Swap-by-swap notes on a nanobody against an exonuclease domain-containing protein

The target is an exonuclease domain-containing protein from Euteleostomi, and the sequence used may be one domain of it: MAGSREVVAMDCEMVGLGPLRESGLARCSLVNVYGAVLYDKFIRPEGEITDYRTRVSGVTPQHMVGATPFAVARLEVPFPSSPTAAEL
The binder is a nanobody, numbered straight along the chain as shown, and it starts as: QVQLQESGGGLVQAGGSLRLSCAASGRSISGYTLGWFRQAPGKEREFVAAVFLFGGGTYNADSVKGRFTISRDNAKNTVSLQMNSLKPEDTAVYYCAADRIGGIISNEYKYWGQGTQVTVSS

Predicted structure:
Amino acid sequence: MAGSREVVAMDCEMVGLGPLRESGLARCSLVNVYGAVLYDKFIRPEGEITDYRTRVSGVTPQHMVGATPFAVARLEVPFPSSPTAAEL
Amino acid sequence: QVQLQESGGGLVQAGGSLRLSCAASGRSISGYTLGWFRQAPGKEREFVAAVFLFGGGTYNADSVKGRFTISRDNAKNTVSLQMNSLKPEDTAVYYCAADRIGGIISNEYKYWGQGTQVTVSS
């Protein structure tokens, strides 16, 4: 049951990046058809975080300490190609 | 529970090559992300390379990019690290590691081998 690798749901939290506070991926979780968590990590987006959006995202500066770099997260999770970090 | 055993370490001159192997037993590696880490005397353990469970992509630390290649062989239940153009700075104990959700951070890995020594002389 919990051994299936097929992803059926993805949930992400976003923070604001750069001077325009564009959305960037800061946390991602994936579950399979049985509801087992296959992935749940904080992700350090590329660029400067200018707005953690903590009240809605739950992401804090402490979560970014040791977080998985976005370039790595893209390899850990087989997403469709995305032009920006915000779209993972 | 998966048990991991590294082999292939040894002494090599700078510019040389080695191939490390990590044999797994207890479970198939097809369900795992596999990584290589290394630790030099007096340094923290550092990430070297990984092959990921989803998608099968690989990632190398910048310090070894272009020189080291990680590969998995699910049929033989092994993961390997081909190490080319070795430098004295590559001298370390090399560990293989496995986890379903492993990445480039050592505490993400539950299963570890006991390590194999690689020594690169100038």
């Amino acid at each position: 049951m919990a051994g299936s690798r097929e992803v059926v749901a993805m949930d992400c939290e976003m923070v604001g990046l750069g001077p325009l506070r564009e959305s960037g991926l800061a946390r991602c979780s994936l579950v399979n058809v049985y509801g087992a968590v296959l992935y749940d990590k904080f992700i350090r987006p590329e660029g400067e975080i200018t707005d953690y959006r903590t009240r809605v995202s739950g992401v804090t500066p402490q979560h970014m300490v040791g977080a998985t770099p976005f370039a790595v997260a893209r390899l850990e999770v087989p997403f469709p190609s995305s032009p920006t970090a915000a779209e993972l | 529970q998966v048990q991991l055993q590294e082999s292939g370490g040894g002494l090599v001159q700078a510019g040389g090559s080695l191939r490390l192997s990590c044999a797994a037993s207890g479970r198939s590696i097809s369900g795992y992300t596999l990584g290589w880490f290394r630790q030099a005397p007096g340094k923290e353990r550092e990430f070297v390379a990984a092959v990921f469970l989803f998608g099968g992509g690989t990632y190398n630390a910048d310090s070894v990019k272009g020189r080291f290649t990680i590969s998995r062989d699910n049929a033989k239940n092994t993961v390997s690290l081909q190490m080319n153009s070795l430098k004295p700075e590559d001298t370390a104990v090399y560990y293989c590691a496995a986890d379903r959700i492993g990445g480039i951070i050592s505490n993400e890995y539950k299963y570890w081998g006991q390590g194999t020594q690689v020594t690169v002389s100038s």
Everything said here about structure or binding is inferred by computation; none of it has been observed in an experiment.

Ile101→Pro is a single swap in CDR3, made on the starting design. Its predicted outcome for engagement of the target is a loss, so the start remains the best design so far. Neither the old Ile101 nor the new Pro101 has a reliably placed pose. Proline restricts the backbone more than isoleucine does, but no trustworthy contact shows whether that matters here.

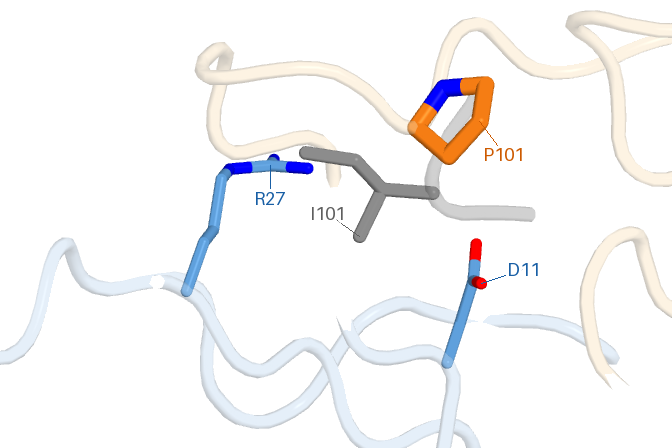
Binder swap Ile101→Pro, with the old side chain in gray, the new one in orange, and target residues Asp11 and Arg27 in blue. In every panel, a dashed line is a polar contact in that particular model; some don't hold up in repeat predictions, and the text doesn't count them.

Leu53→Arg/Phe54→Trp/Ile101→Pro is also built on the starting design, pairing two CDR2 swaps with the CDR3 proline. Toward the target, it is predicted to be the weaker binder, and nothing is carried forward. Leu53 gains a positive charge and Phe54 a larger aromatic ring. With no dependable pose before or after, the loss can't be pinned on any one of the three.

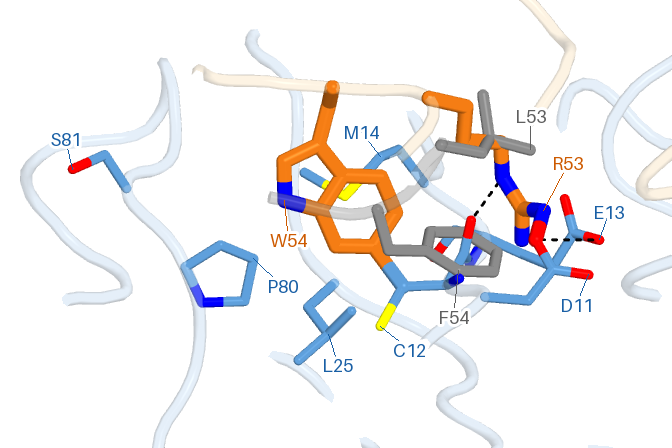
Binder swaps Phe54→Trp and Leu53→Arg, shown near target residues Asp11, Cys12, Glu13, Met14, Leu25, Pro80 and Ser81.

Thr58→Gly strips the side chain from a CDR2 position of the starting design. Binding to the target probably deteriorates, and the start stays in place. The model doesn't settle where either residue sits against the target. Glycine has no side chain to offer a partner, which may be part of the cost, though no contact confirms it.

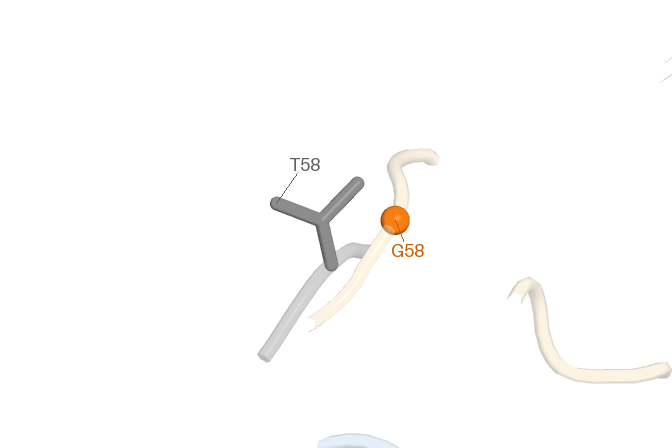
Binder swap Thr58→Gly, with no target residue close enough to be drawn.

Ile101→Gly goes back to the CDR3 position where proline was tried, again on the starting design. The predicted outcome for engagement is a loss, and the start is kept. Isoleucine's greasy side chain disappears and the loop gains freedom. Since both poses are uncertain, the contacts don't say which of those effects, if either, is responsible.

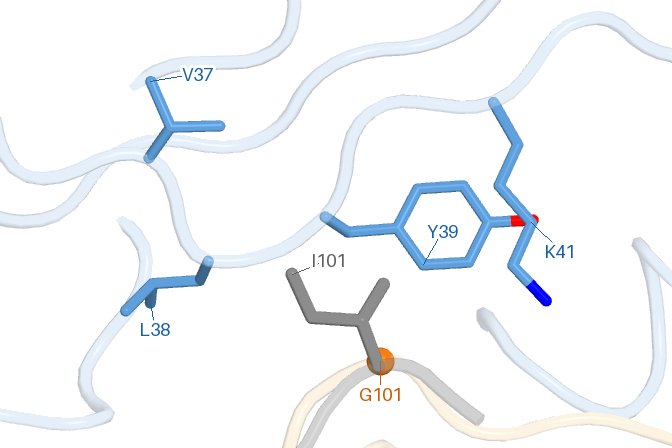
Binder swap Ile101→Gly, shown near target residues Val37, Leu38, Tyr39 and Lys41.

Gly102→Ala, one position along in CDR3, adds just a methyl group to the starting design. This variant is predicted to be the weaker binder, so the swap is dropped. No firm contact is modelled for Gly102 or for Ala102. A glycine can take backbone shapes that alanine can't easily follow, so lost flexibility is a possible reason, but only that.

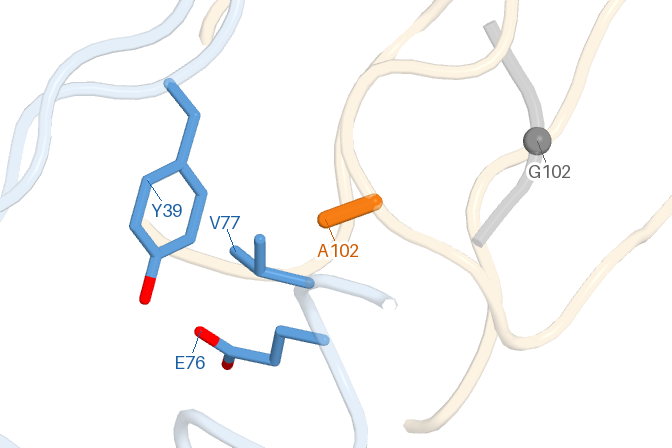
Binder swap Gly102→Ala, shown near target residues Tyr39, Glu76 and Val77.

Leu53→Gly/Tyr59→Leu/Gly103→Arg puts two swaps in CDR2 and one in CDR3 of the starting design. Binding probably deteriorates, and the best design so far is unchanged. Together they remove a greasy side chain at 53 and an aromatic ring at 59, and add a long positive one at 103. None of these residues has a settled position at the interface, so the blame can't be divided.

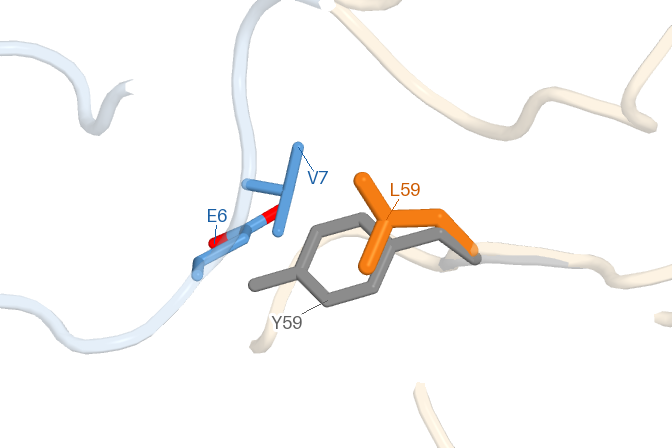
Binder swap Tyr59→Leu, shown near target residues Glu6 and Val7.

Phe52→Glu swaps an aromatic CDR2 residue of the starting design for a negatively charged one. The computed outcome is a loss, and Phe52 stays. Glutamate can't replace the greasy surface of a phenylalanine ring, which is a plausible reason. Still, the model gives no reliable placement for either side chain, so the partner that ring might want is unknown at this point.

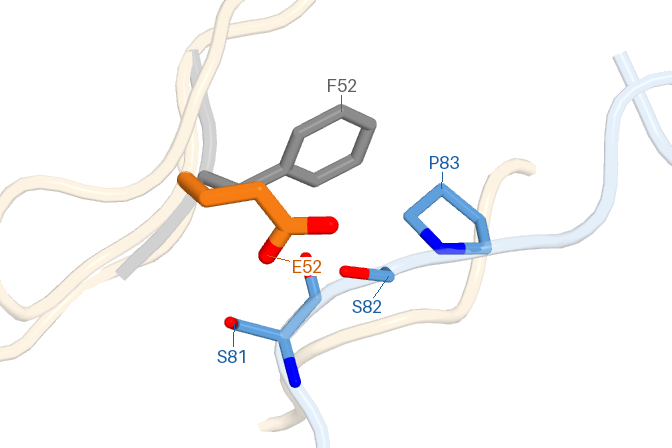
Binder swap Phe52→Glu, shown near target residues Ser81, Ser82 and Pro83.

Phe54→Leu/Tyr59→Met/Glu108→Ser, on the starting design, exchanges two CDR2 aromatics for flexible greasy residues and removes a negative charge from CDR3. Toward the target, it is expected to be the weaker binder, and the start is retained. The lost rings or the lost charge could each matter. No dependable contacts exist to separate them.

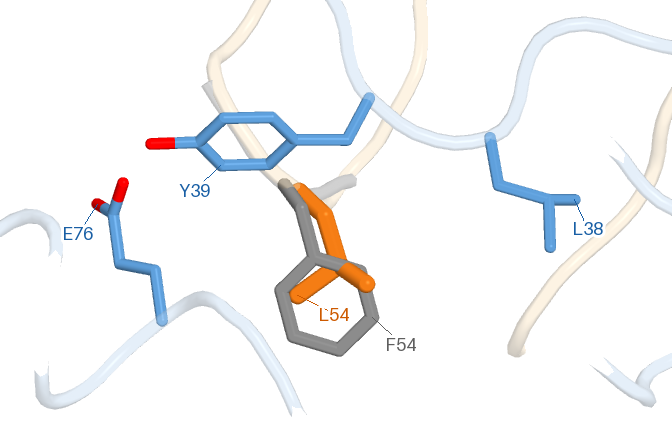
Binder swap Phe54→Leu, shown near target residues Leu38, Tyr39 and Glu76.

Phe54→Trp/Thr58→Ile/Ile105→Tyr covers two CDR2 positions and one in CDR3 of the starting design. Binding to the target probably improves, by a large margin, and all three swaps are carried forward. The binder now has a confident pose. Trp54 lies against the target's Arg5 and Leu38, Ile58 makes light contact with Leu75, and the Tyr105 side chain hydrogen-bonds to the backbone of Ala67. The broad tryptophan and the polar tyrosine probably help, but the three arrived together and can't be ranked.

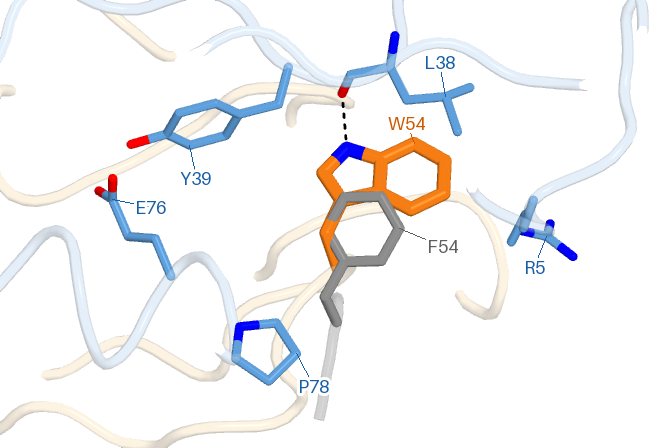
Binder swap Phe54→Trp, shown near target residues Arg5, Leu38, Tyr39, Glu76 and Pro78.

Ile101→Pro returns, now made on that new best design. Its predicted outcome for engagement is a large improvement, and the proline is carried forward. The contacts don't explain it: Ile101 rested against the target's Tyr39 and Lys41, while Pro101 keeps only Tyr39. The binder also loses a hydrogen bond from the Ser30 backbone to Arg5, and Trp54's packing on Arg5. A stiffer loop might be the benefit, but the same swap lost on the starting design, so its value depends on the surroundings.

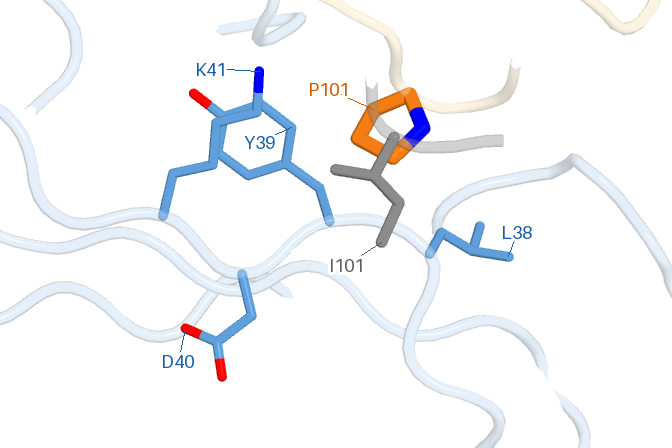
Binder swap Ile101→Pro, shown near target residues Leu38, Tyr39, Asp40 and Lys41.

Gly31→Met/Ile58→Val/Gly103→Tyr touches all three of CDR1, CDR2 and CDR3 in the best design so far. It is predicted to be a far weaker binder, and none of it is kept. Beforehand, Gly31 sits lightly by the target's Arg5, Ile58 by Leu75, and Gly103 by Lys41 and Glu76. Afterward the confident pose is gone. Large side chains in place of two glycines may crowd the fit, though the valine can't be cleared.

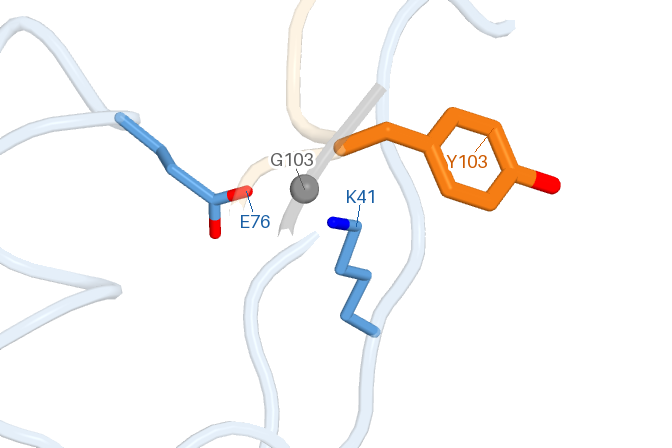
Binder swap Gly103→Tyr, shown near target residues Lys41 and Glu76.

Gly31→Ile/Phe52→Tyr/Arg100→Asp is built on the same best design. Binding probably deteriorates, and severely, so all three original residues stay. Phe52 had been packing on the target's Leu75 and Glu76, Gly31 lightly touched Arg5, and Arg100 grazed Gly3 and Arg5. The variant has no trustworthy pose. Added bulk at 31 is one possible cause, but the new hydroxyl at 52 and the reversed charge at 100 are equally open.

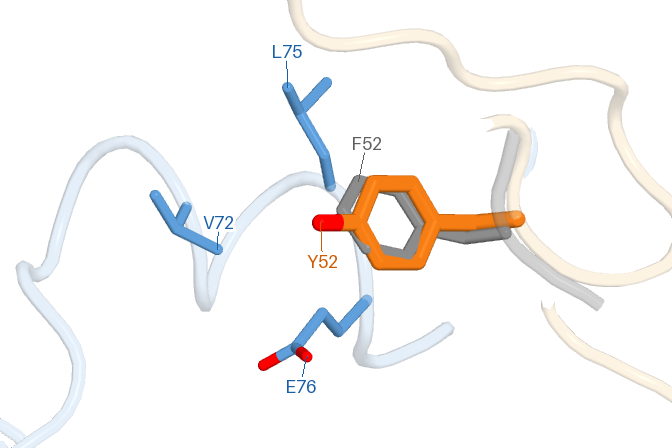
Binder swap Phe52→Tyr, shown near target residues Val72, Leu75 and Glu76.

Gly55→Asn is a lone CDR2 swap on the best design so far. The predicted outcome is a large loss, and Gly55 is retained. That is puzzling from the contacts alone. Gly55 had no lasting contact, whereas the Asn55 side chain hydrogen-bonds to the backbone of the target's Leu75 and Pro78. Trp54 also gains packing on Glu76, and Pro101 on Lys41. More contacts do not guarantee a better prediction, and nothing listed shows what is paid for them.

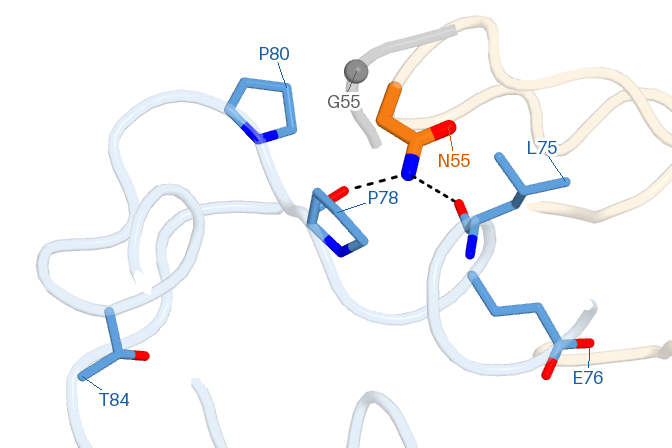
Binder swap Gly55→Asn, shown near target residues Leu75, Glu76, Pro78, Pro80 and Thr84.

Trp54→Glu/Gly55→Thr/Gly57→Phe changes three CDR2 positions of the best design so far. Toward the target, it is predicted to be by far the weaker binder, and it goes no further. Trp54 had been packed among the target's Val7, Leu30, Leu38, Tyr39 and Pro78, while Gly57 just reached Leu75. The confident pose disappears. A charged glutamate suits such a greasy patch poorly, a likely contributor, though the other two swaps may share the blame.

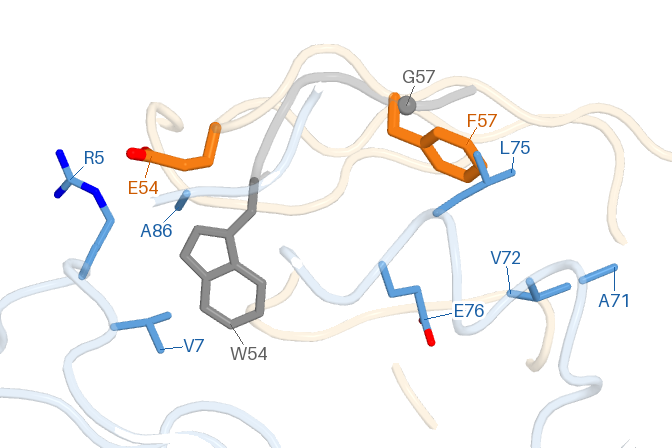
Binder swaps Trp54→Glu and Gly57→Phe, shown near target residues Arg5, Val7, Ala71, Val72, Leu75, Glu76 and Ala86.

Leu53→Arg/Gly55→Asn/Ser106→Val combines two CDR2 swaps with one in CDR3, on the best design so far. Binding to the target probably improves, and all three are carried forward. Leu53 had no stable contact; Arg53 forms a salt bridge with the target's Glu6, a sensible match of opposite charges. The Asn55 side chain hydrogen-bonds to the Val77 backbone and packs on Pro78. Trp54 gains hydrogen bonds to Ser4 and Glu6, plus packing on Ser4. Val106, like Ser106, has no lasting contact. Asn55 lost when alone, so its company seems to matter.

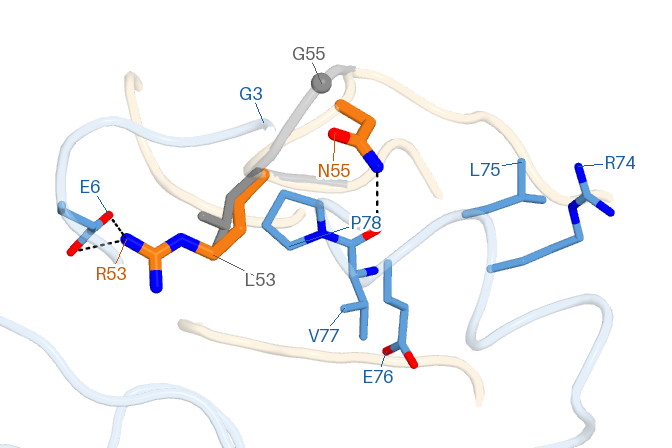
Binder swaps Gly55→Asn and Leu53→Arg, shown near target residues Gly3, Glu6, Arg74, Leu75, Glu76, Val77 and Pro78.

Trp54→Glu/Gly57→Val/Gly102→Tyr is made on this updated best design. Its computed outcome for engagement is a large loss, and none of the three is adopted. Trp54 had hydrogen bonds to the target's Ser4 and Glu6 and packed on Ser4, Val7, Leu30, Leu38, Tyr39 and Pro78. Gly57 lightly met Leu75, and the Gly102 backbone hydrogen-bonded to Lys41. No confident pose survives. Losing the large aromatic surface at 54 probably hurts, but the other swaps aren't excluded.

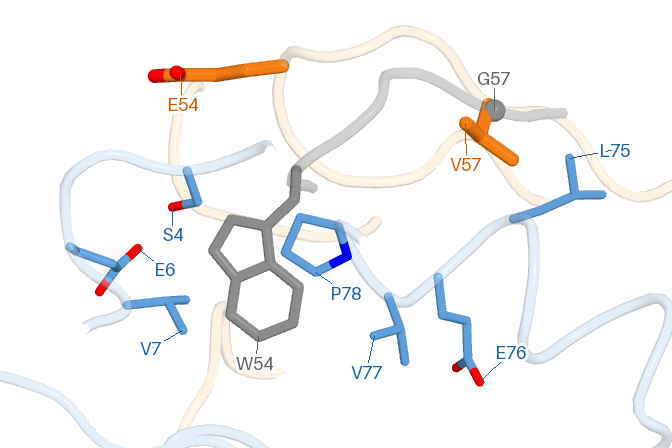
Binder swaps Trp54→Glu and Gly57→Val, shown near target residues Ser4, Glu6, Val7, Leu75, Glu76, Val77 and Pro78.

The overall best is therefore the Leu53→Arg/Gly55→Asn/Ser106→Val variant, which also carries Phe54→Trp, Thr58→Ile, Ile105→Tyr and Ile101→Pro. It is predicted to bind far better than the start, with a confident modelled interface: QVQLQESGGGLVQAGGSLRLSCAASGRSISGYTLGWFRQAPGKEREFVAAVFRWNGGIYNADSVKGRFTISRDNAKNTVSLQMNSLKPEDTAVYYCAADRPGGIYVNEYKYWGQGTQVTVSS

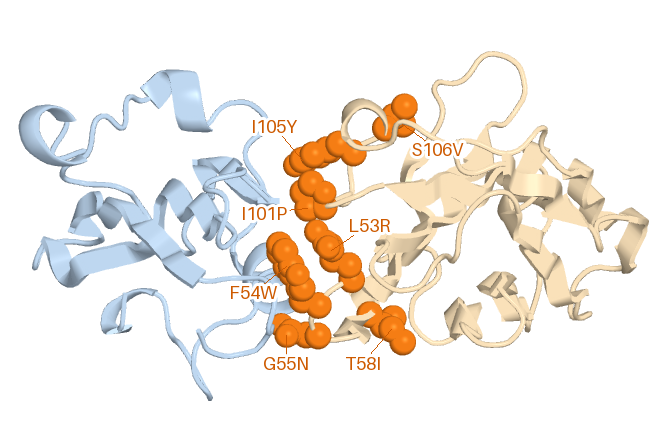
The whole final complex, with the target in pale blue, the binder in pale orange, and the side chains that differ from the start as orange spheres.

What do the predictions favor against this target? Mostly a CDR2 with aromatic anchors. Position 54 wants tryptophan among Val7, Leu30, Leu38, Tyr39 and Pro78; both variants with glutamate there lost heavily, though always alongside other swaps. Keep Phe52 against Leu75 and Glu76: glutamate lost on its own, tyrosine only in company. Tyr59 packs on Val72 and Leu75, and the variants replacing it with leucine or methionine also lost, again in company.

Around those anchors, matched charges look useful: Arg53 with the target's Glu6, and Glu108 with its Lys41. Asn55 appears in the best design but is a poor bet alone. In CDR3, Tyr105 suits Gly66 and Ala67, Ile104 packs on Pro69 and Val72, and Pro101 sits on Tyr39, though proline paid off only once the confident pose existed. Leave Gly102 alone, since its backbone bonds to Lys41 and even alanine lost. Be wary of bulk at Gly31, Gly57 and Gly103, where every variant tried lost, but never as a single swap.